# Side-chain swaps in a minibinder against an Actinoplanes Imm53 protein

The target is an Imm53 family immunity protein from Actinoplanes, or possibly one domain of it.

Target sequence: MVLPDRVADDYFDYLANWYAAQCDDDWEHEFGIRLQTLDNPGWNLQIDLVGTELEGQVLGMTRRDLEGGGWIVVAADGALFEVSCDPMSLRLAIHEFKQLVESD

Starting binder, 84 residues: SRLDELLAEQRALLERAREILAGGGEGRSEAVRELGEEFARSDFDYRNLLPDLKRSEPSAAAEVDFAISRTSRVIREARRRAAQ

A model of the two together, with the target as the first chain:
Amino acid sequence: MVLPDRVADDYFDYLANWYAAQCDDDWEHEFGIRLQTLDNPGWNLQIDLVGTELEGQVLGMTRRDLEGGGWIVVAADGALFEVSCDPMSLRLAIHEFKQLVESD
Amino acid sequence: SRLDELLAEQRALLERAREILAGGGEGRSEAVRELGEEFARSDFDYRNLLPDLKRSEPSAAAEVDFAISRTSRVIREARRRAAQ
Repeated sequence: MVLPDRVADDYFDYLANWYAAQCDDDWEHEFGIRLQTLDNPGWNLQIDLVGTELEGQVLGMTRRDLEGGGWIVVAADGALFEVSCDPMSLRLAIHEFKQLVESD
Repeated sequence: SRLDELLAEQRALLERAREILAGGGEGRSEAVRELGEEFARSDFDYRNLLPDLKRSEPSAAAEVDFAISRTSRVIREARRRAAQ
């Protein structure tokens, strides 16, 4: 049997590598990444920025409607990056974080 | 609409919390307490609307969740500063 290709592996790898880079035996004891489902339905991804190079980064809250009935909401307040999205847009949610990291 | 009112309420609460953080002086603890009570009422009203909003307007419900979360965090920081 051919194993299925890993869905979103580039974005999950990106997130995992970023998280690992923040771990210094101190930061990960108070801060981290949280991913949960919503009963909207959808996903919510929260990433702590305190103590990272992204601390202080601000994104005004934006809401976008996507083709096919999808949606995404993104914000950052200097301490927390937060994105929520419809069930099928998790890759886009991680992409938004990647864009924040790379625009710094 | 009721959603627009909730967003406006959260915006006002957030600005008030930021003013308390930026300022100092007498009455800060009382201002934070009053702000916390107003926030709790706004949050209670939202929670009553949330099931219908999540079904009919899921992105708008997420926007209100973001606003409430931001305001709650700033109020917590204002409380911490007021206790110093």

The site comprises target strand residues R63, W71, V73, V74, A75, L80, E82, V83 and S84, and loop residues D39, N40, M61 and D77. The binder meets it mainly through helix 3, with K54 contributing from helix 2. All structures and binding effects here are computed rather than measured.

Each mutant is compared with the parent sequence, the best design up to that point. Swap positions always refer to the binder.

## 1. P to I at position 58 and S to Q at position 59

Early in helix 3, binder P58 lies against target W71 and hydrogen-bonds through its backbone to target N40, while binder S59 touches target R63 and W71. With these swaps, the binder is predicted to bind less avidly. No reliable pose emerges, and this mutant alone cannot apportion the loss.

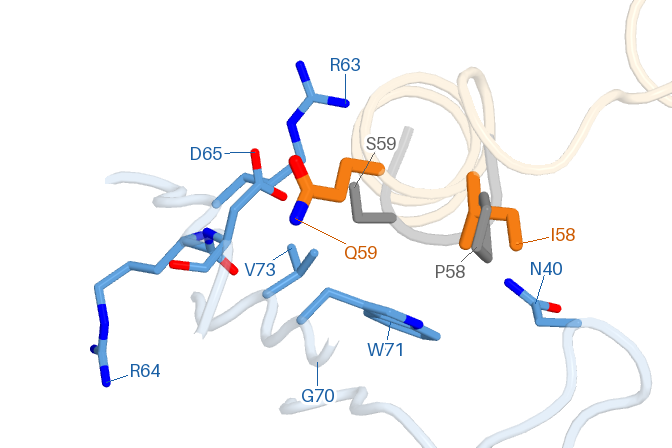
P to I at position 58 and S to Q at position 59, overlaid on the parent pose, with old side chains gray, new ones orange and target residues, including N40, R63 and W71, blue. Here and below, any dashes link polar atoms that lie close in one sampled model; the discussion ignores those that don't recur across predictions.

## 2. R to W at position 70

Binder R70, in helix 3, only grazes target M61 and D77. After the swap, predicted affinity is about level with the parent sequence, which is retained.

The tryptophan lies against target A75, A76, D77, L80 and E82 and hydrogen-bonds to E82. Elsewhere, binder E63 gains packing against target R63, while binder P58 loses it against target W71. Gains and losses may offset each other, and added contact need not improve a design.

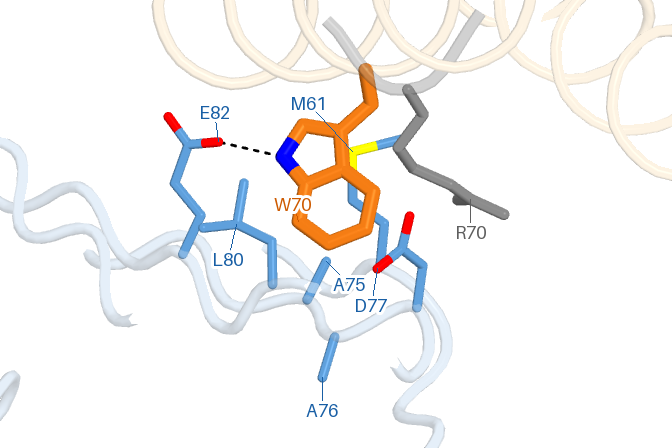
R to W at position 70, with target M61, A75, A76, D77, L80 and E82.

## 3. F to R at position 66

Binder F66, in helix 3, covers the center of the site: target M61, V73, V74, A75, E82, V83 and S84. As modeled, arginine appears to impair binding. The complex cannot be placed with confidence. Burying a charge on this largely nonpolar patch is probably costly, even with target E82 nearby.

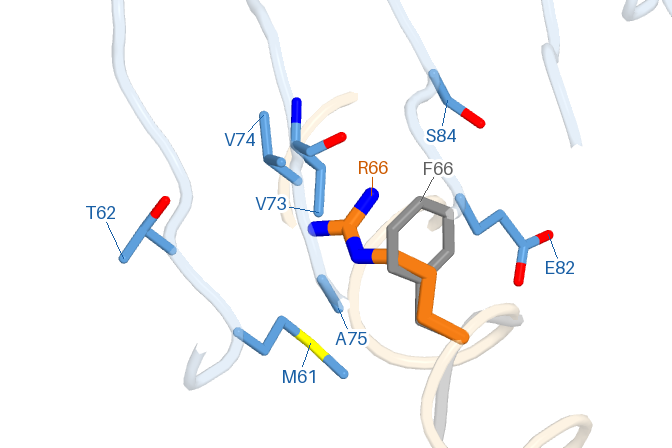
F to R at position 66, overlaid on the parent pose near target M61, V73, A75 and E82.

## 4. K to S at position 54 and A to E at position 60

Binder K54 rests against target D39 and N40, forming a salt bridge with D39, and binder A60 in helix 3 brushes target R63. One would expect this mutant to bind more weakly than the parent sequence. Its pose is uncertain. Short, neutral serine cannot keep the salt bridge, a plausible cause, although the new glutamate may also contribute.

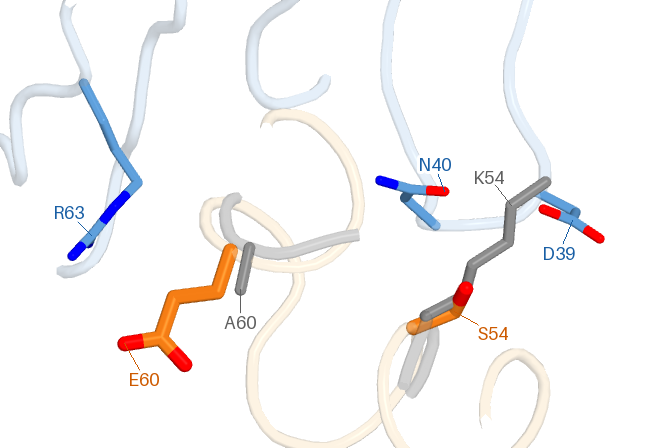
K to S at position 54 and A to E at position 60, with target D39, N40 and R63.

## 5. R to H at position 70 and R to Y at position 73

In helix 3, binder R70 makes only glancing contact, whereas binder R73 forms a salt bridge with target D77 and leans on target L80. The mutant's computed classification is affinity-reducing. No dependable geometry is available. Tyrosine cannot supply the positive charge that complements target D77, which may explain the loss, but neither swap is tested alone.

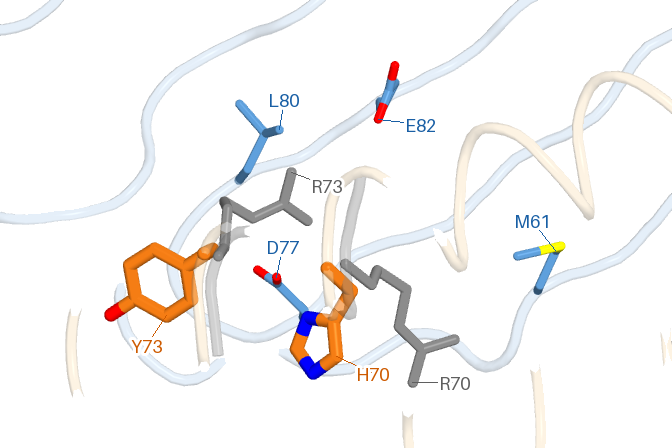
R to H at position 70 and R to Y at position 73, overlaid on the parent pose near target M61, D77, L80 and E82.

## 6. P to S at position 58 and F to E at position 66

Binder P58 meets target N40 and W71, and binder F66 covers the patch around target V73. With both swaps applied, predicted binding is reduced, and no convincing pose is found. Glutamate would put a negative charge on nonpolar surface beside target E82, and removing the proline ring may add to the cost.

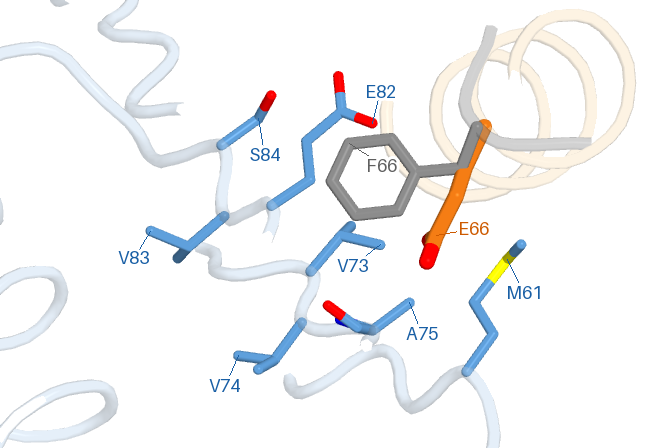
F to E at position 66, overlaid on the parent pose near target M61, V73, E82 and S84.

## 7. P to I at position 58

This swap from mutant 1 now stands alone, replacing the proline that contacts target N40 and W71. The prediction is that the binder may well bind less avidly. The new contacts are unresolved. Since isoleucine is also nonpolar, proline's advantage probably lies in its compact ring or its restraint of the backbone near the start of the helix.

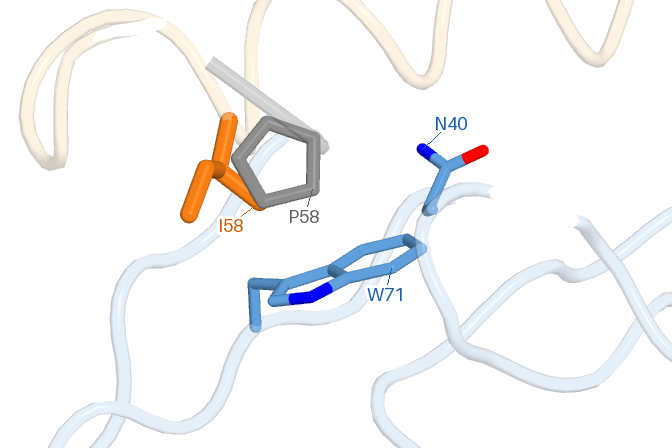
P to I at position 58, with target N40 and W71.

## 8. E to Q at position 63

Binder E63, in helix 3, touches target M61 and forms a salt bridge with target R63. After the swap, the binder is expected to show roughly the affinity of the parent sequence, which stays in place. Glutamine keeps the contact with target M61 and hydrogen-bonds to target R63, suggesting that reach and polarity suffice without a charge.

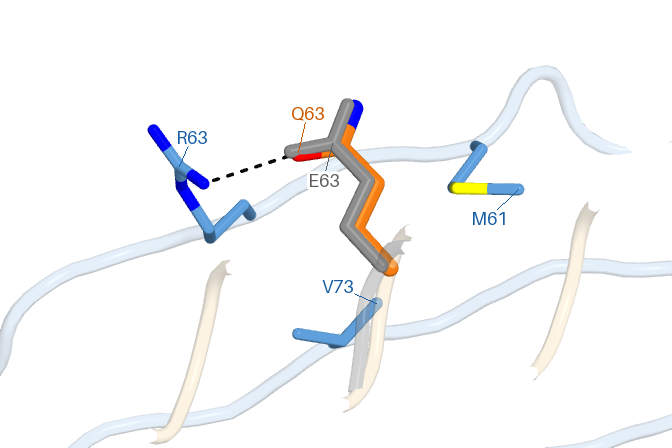
E to Q at position 63, with target M61, R63 and V73.

## 9. S to Q at position 59

The other swap from mutant 1 replaces the serine lying against target R63 and W71. Modeled alone, it appears to impair binding, and it yields no trustworthy pose. The space beside those large target side chains may be too narrow for glutamine.

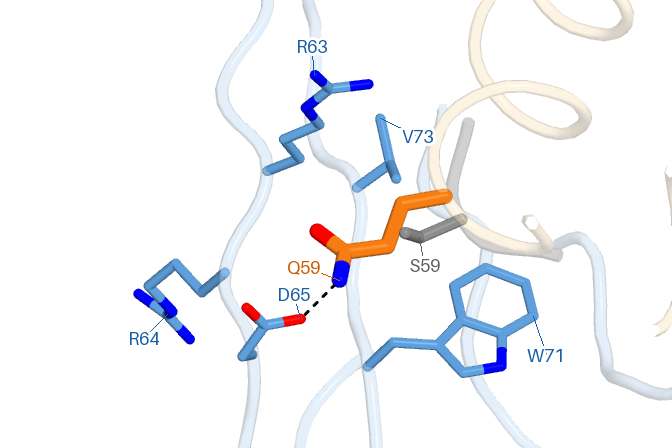
S to Q at position 59, with target R63, W71, V73 and their neighbors.

## 10. D to F at position 65 and R to A at position 81

Binder D65 and R81, both in helix 3, have no persistent contact with the target. One would expect this mutant to bind more weakly than the parent sequence. Its placement is unreliable, and the known contacts do not explain the loss.

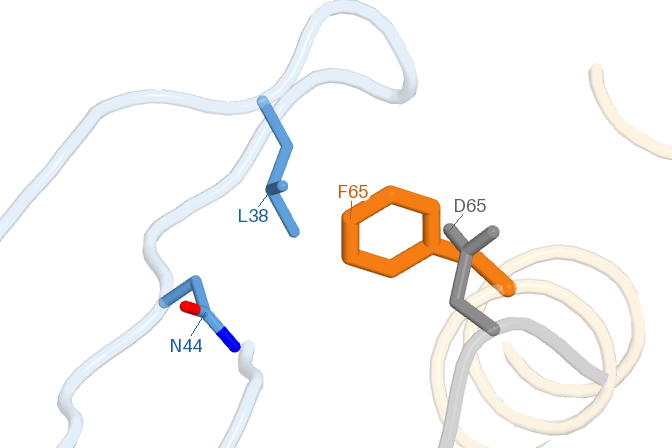
D to F at position 65, with target L38 and N44.

## 11. P to I at position 58 and S to A at position 69

Binder P58 contacts target N40 and W71, while binder S69, farther along helix 3, skims target E82. The mutant is computed to be affinity-reducing, with no well-defined pose. The isoleucine is unfavorable by itself in mutant 7, and the alanine evidently does not rescue it.

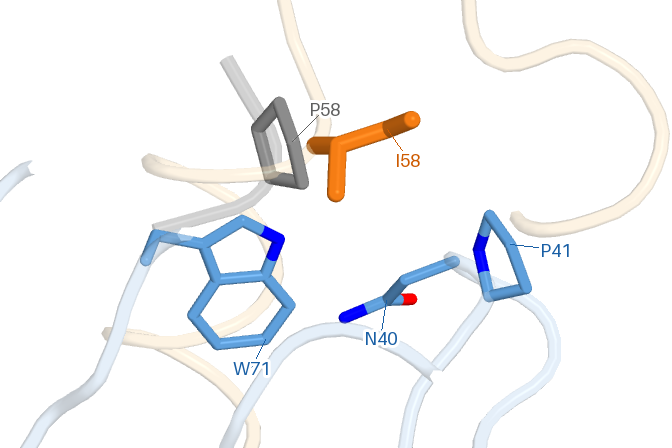
P to I at position 58, with target N40, P41 and W71.

## 12. S to G at position 59

Binder S59 sits against target R63 and W71. With glycine in its place, predicted binding is enhanced, and this mutant becomes the parent sequence.

Glycine only lightly touches target R63, W71 and V73, while binder E63 now packs against target R63. Removing the side chain may relieve crowding and let the helix settle, which fits the predicted order of glycine, then serine, then glutamine.

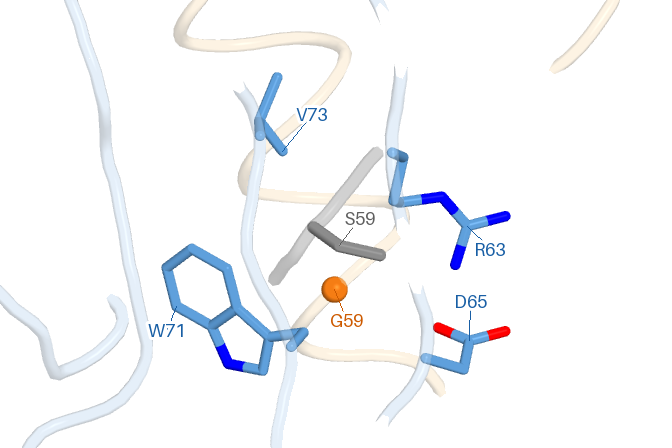
S to G at position 59, with target R63, D65, W71 and V73.

## 13. K to M at position 54 and F to R at position 66

Binder K54 pairs with target D39 and touches target N40, and binder F66 occupies the central patch. With these swaps, the binder is predicted to bind far less avidly than the parent sequence. No credible pose results. Losing a salt bridge and burying a charge probably compound each other, although their shares are unknown.

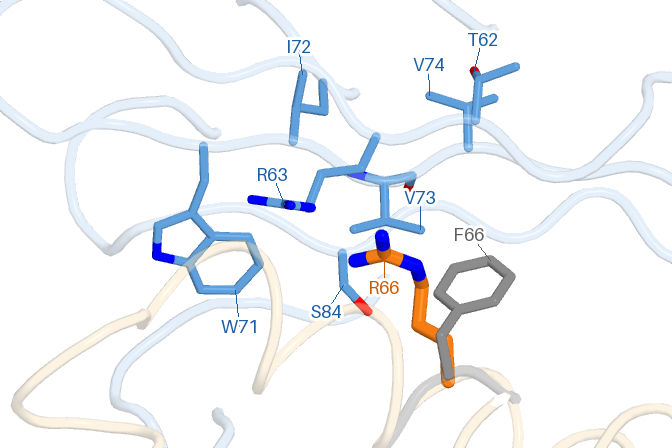
F to R at position 66, overlaid on the parent pose near target W71, V73, V74 and S84.

## 14. F to W at position 66

Binder F66 spans target M61, V73 to A75 and E82 to S84. After the swap, the binder shows a computed loss in affinity relative to the parent sequence. Its contacts cannot be assigned reliably. Tryptophan remains aromatic and largely nonpolar, so its larger rigid ring system is the likely problem.

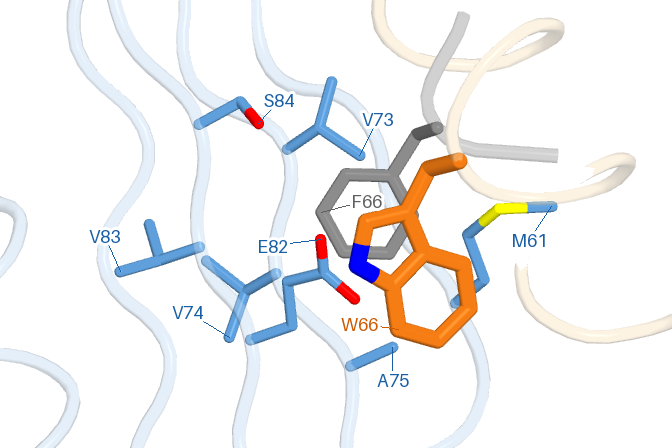
F to W at position 66, with target M61, V73 to A75 and E82 to S84.

## 15. R to E at position 11 and F to M at position 66

Binder R11, in helix 1, makes no lasting target contact, while binder F66 lies on the central patch. Modeled together, the swaps appear to enhance binding greatly, and both pass into the parent sequence.

Methionine touches target M61, V73, E82, V83 and S84, giving up V74 and A75, and binder E63 gains contact with target V73. A flexible nonpolar chain may fit the strands better than a ring. Binder E11 still makes no lasting contact but could act through overall charge or helix stability, so the gain belongs to the pair.

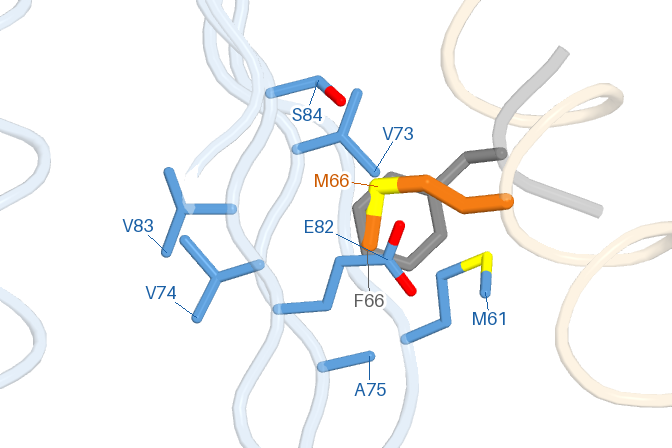
F to M at position 66, with target M61, V73 to A75 and E82 to S84.

## 16. M to L at position 66

Binder M66 reaches target M61, V73, E82, V83 and S84. One would expect the leucine mutant to bind more weakly than the parent sequence. Leucine keeps target M61, V73 and E82 but loses V83 and S84. Its shorter, branched chain apparently lacks the necessary reach.

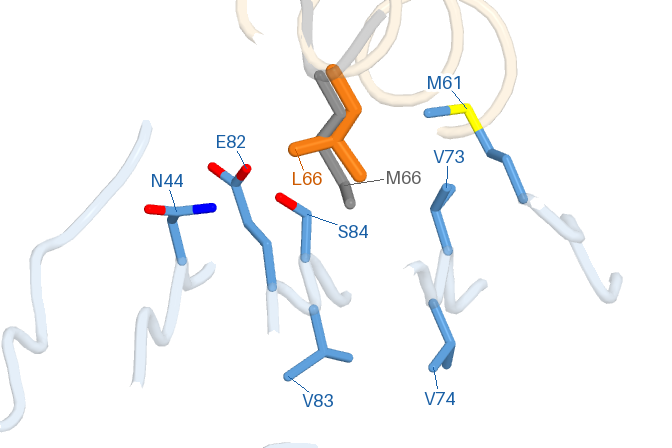
M to L at position 66, with target M61, V73, E82, V83, S84 and their neighbors.

## 17. G to S at position 59 and A to G at position 67

In helix 3, binder G59 grazes target R63, W71 and V73, and binder A67 rests on target M61. The mutant's predicted classification is affinity-reducing.

The restored serine touches target R63 and W71 and hydrogen-bonds to R63. However, binder G67 scarcely reaches target M61, and binder P58 loses its packing against target N40. The result agrees with mutant 12, though glycine at position 67 may also cost packing and helix stability.

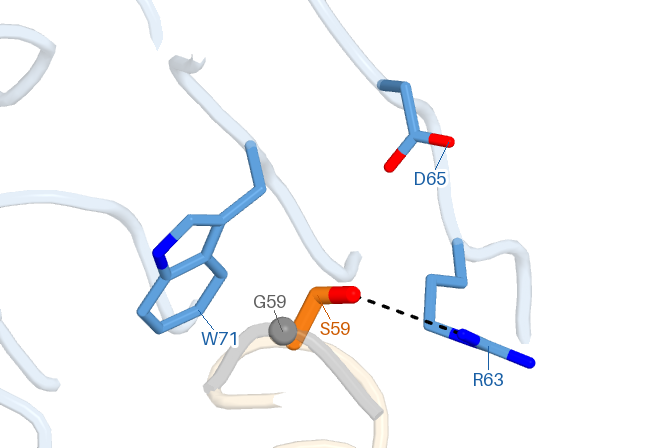
G to S at position 59, with target R63, D65 and W71.

## 18. E to Q at position 63

Binder E63 now lies against target M61, R63 and V73, with a salt bridge to R63. With the swap applied, predicted binding is approximately maintained, and the parent sequence is kept. Glutamine preserves this packing and substitutes a hydrogen bond for the salt bridge, while binder M66 loses contact with target S84. As in mutant 8, the charge seems dispensable.

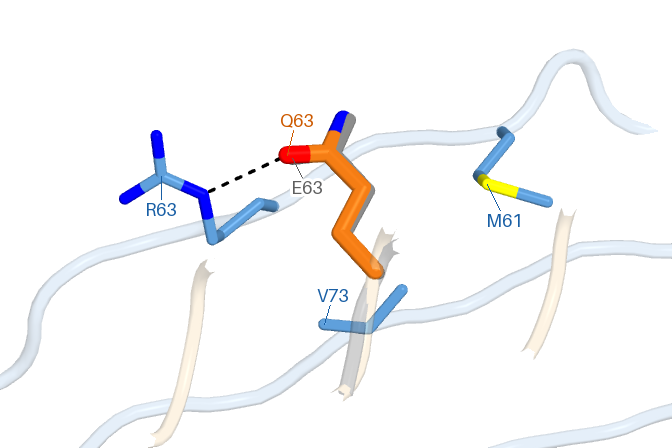
E to Q at position 63, with target M61, R63 and V73.

## Final design and predicted preferences

The best design is mutant 15, carrying R to E at position 11, S to G at position 59 and F to M at position 66. It is predicted to bind far better than the starting binder, with moderate confidence in its modeled interface.

Final sequence: SRLDELLAEQEALLERAREILAGGGEGRSEAVRELGEEFARSDFDYRNLLPDLKRSEPGAAAEVDMAISRTSRVIREARRRAAQ

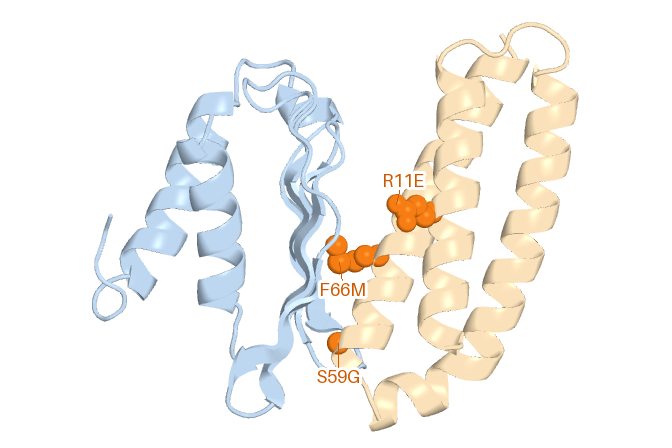
The whole final complex, with the target pale blue, the binder pale orange and side chains that differ from the start as orange spheres.

The predictions favor a helix laid across the target strands, with a long, flexible, nonpolar side chain at binder position 66. Methionine, introduced alongside E11, fares best, while leucine, tryptophan and charged residues are disfavored. Near target W71, they favor proline at position 58 and glycine at 59, where larger side chains fare worse. Small binder residues A62 and A67 rest on target W71 and M61, respectively, and position 63 accepts glutamate or glutamine opposite target R63.

At the edges, the favored designs keep positive charges: binder K54 pairs with target D39, and binder R73 with target D77 and E82, although both are tested only in double swaps. Position 70 tolerates tryptophan without predicted benefit. The changes to avoid, according to the predictions, are charge or excess bulk at the center, crowding or loss of proline near target W71, and probably removal of the flanking salt bridges.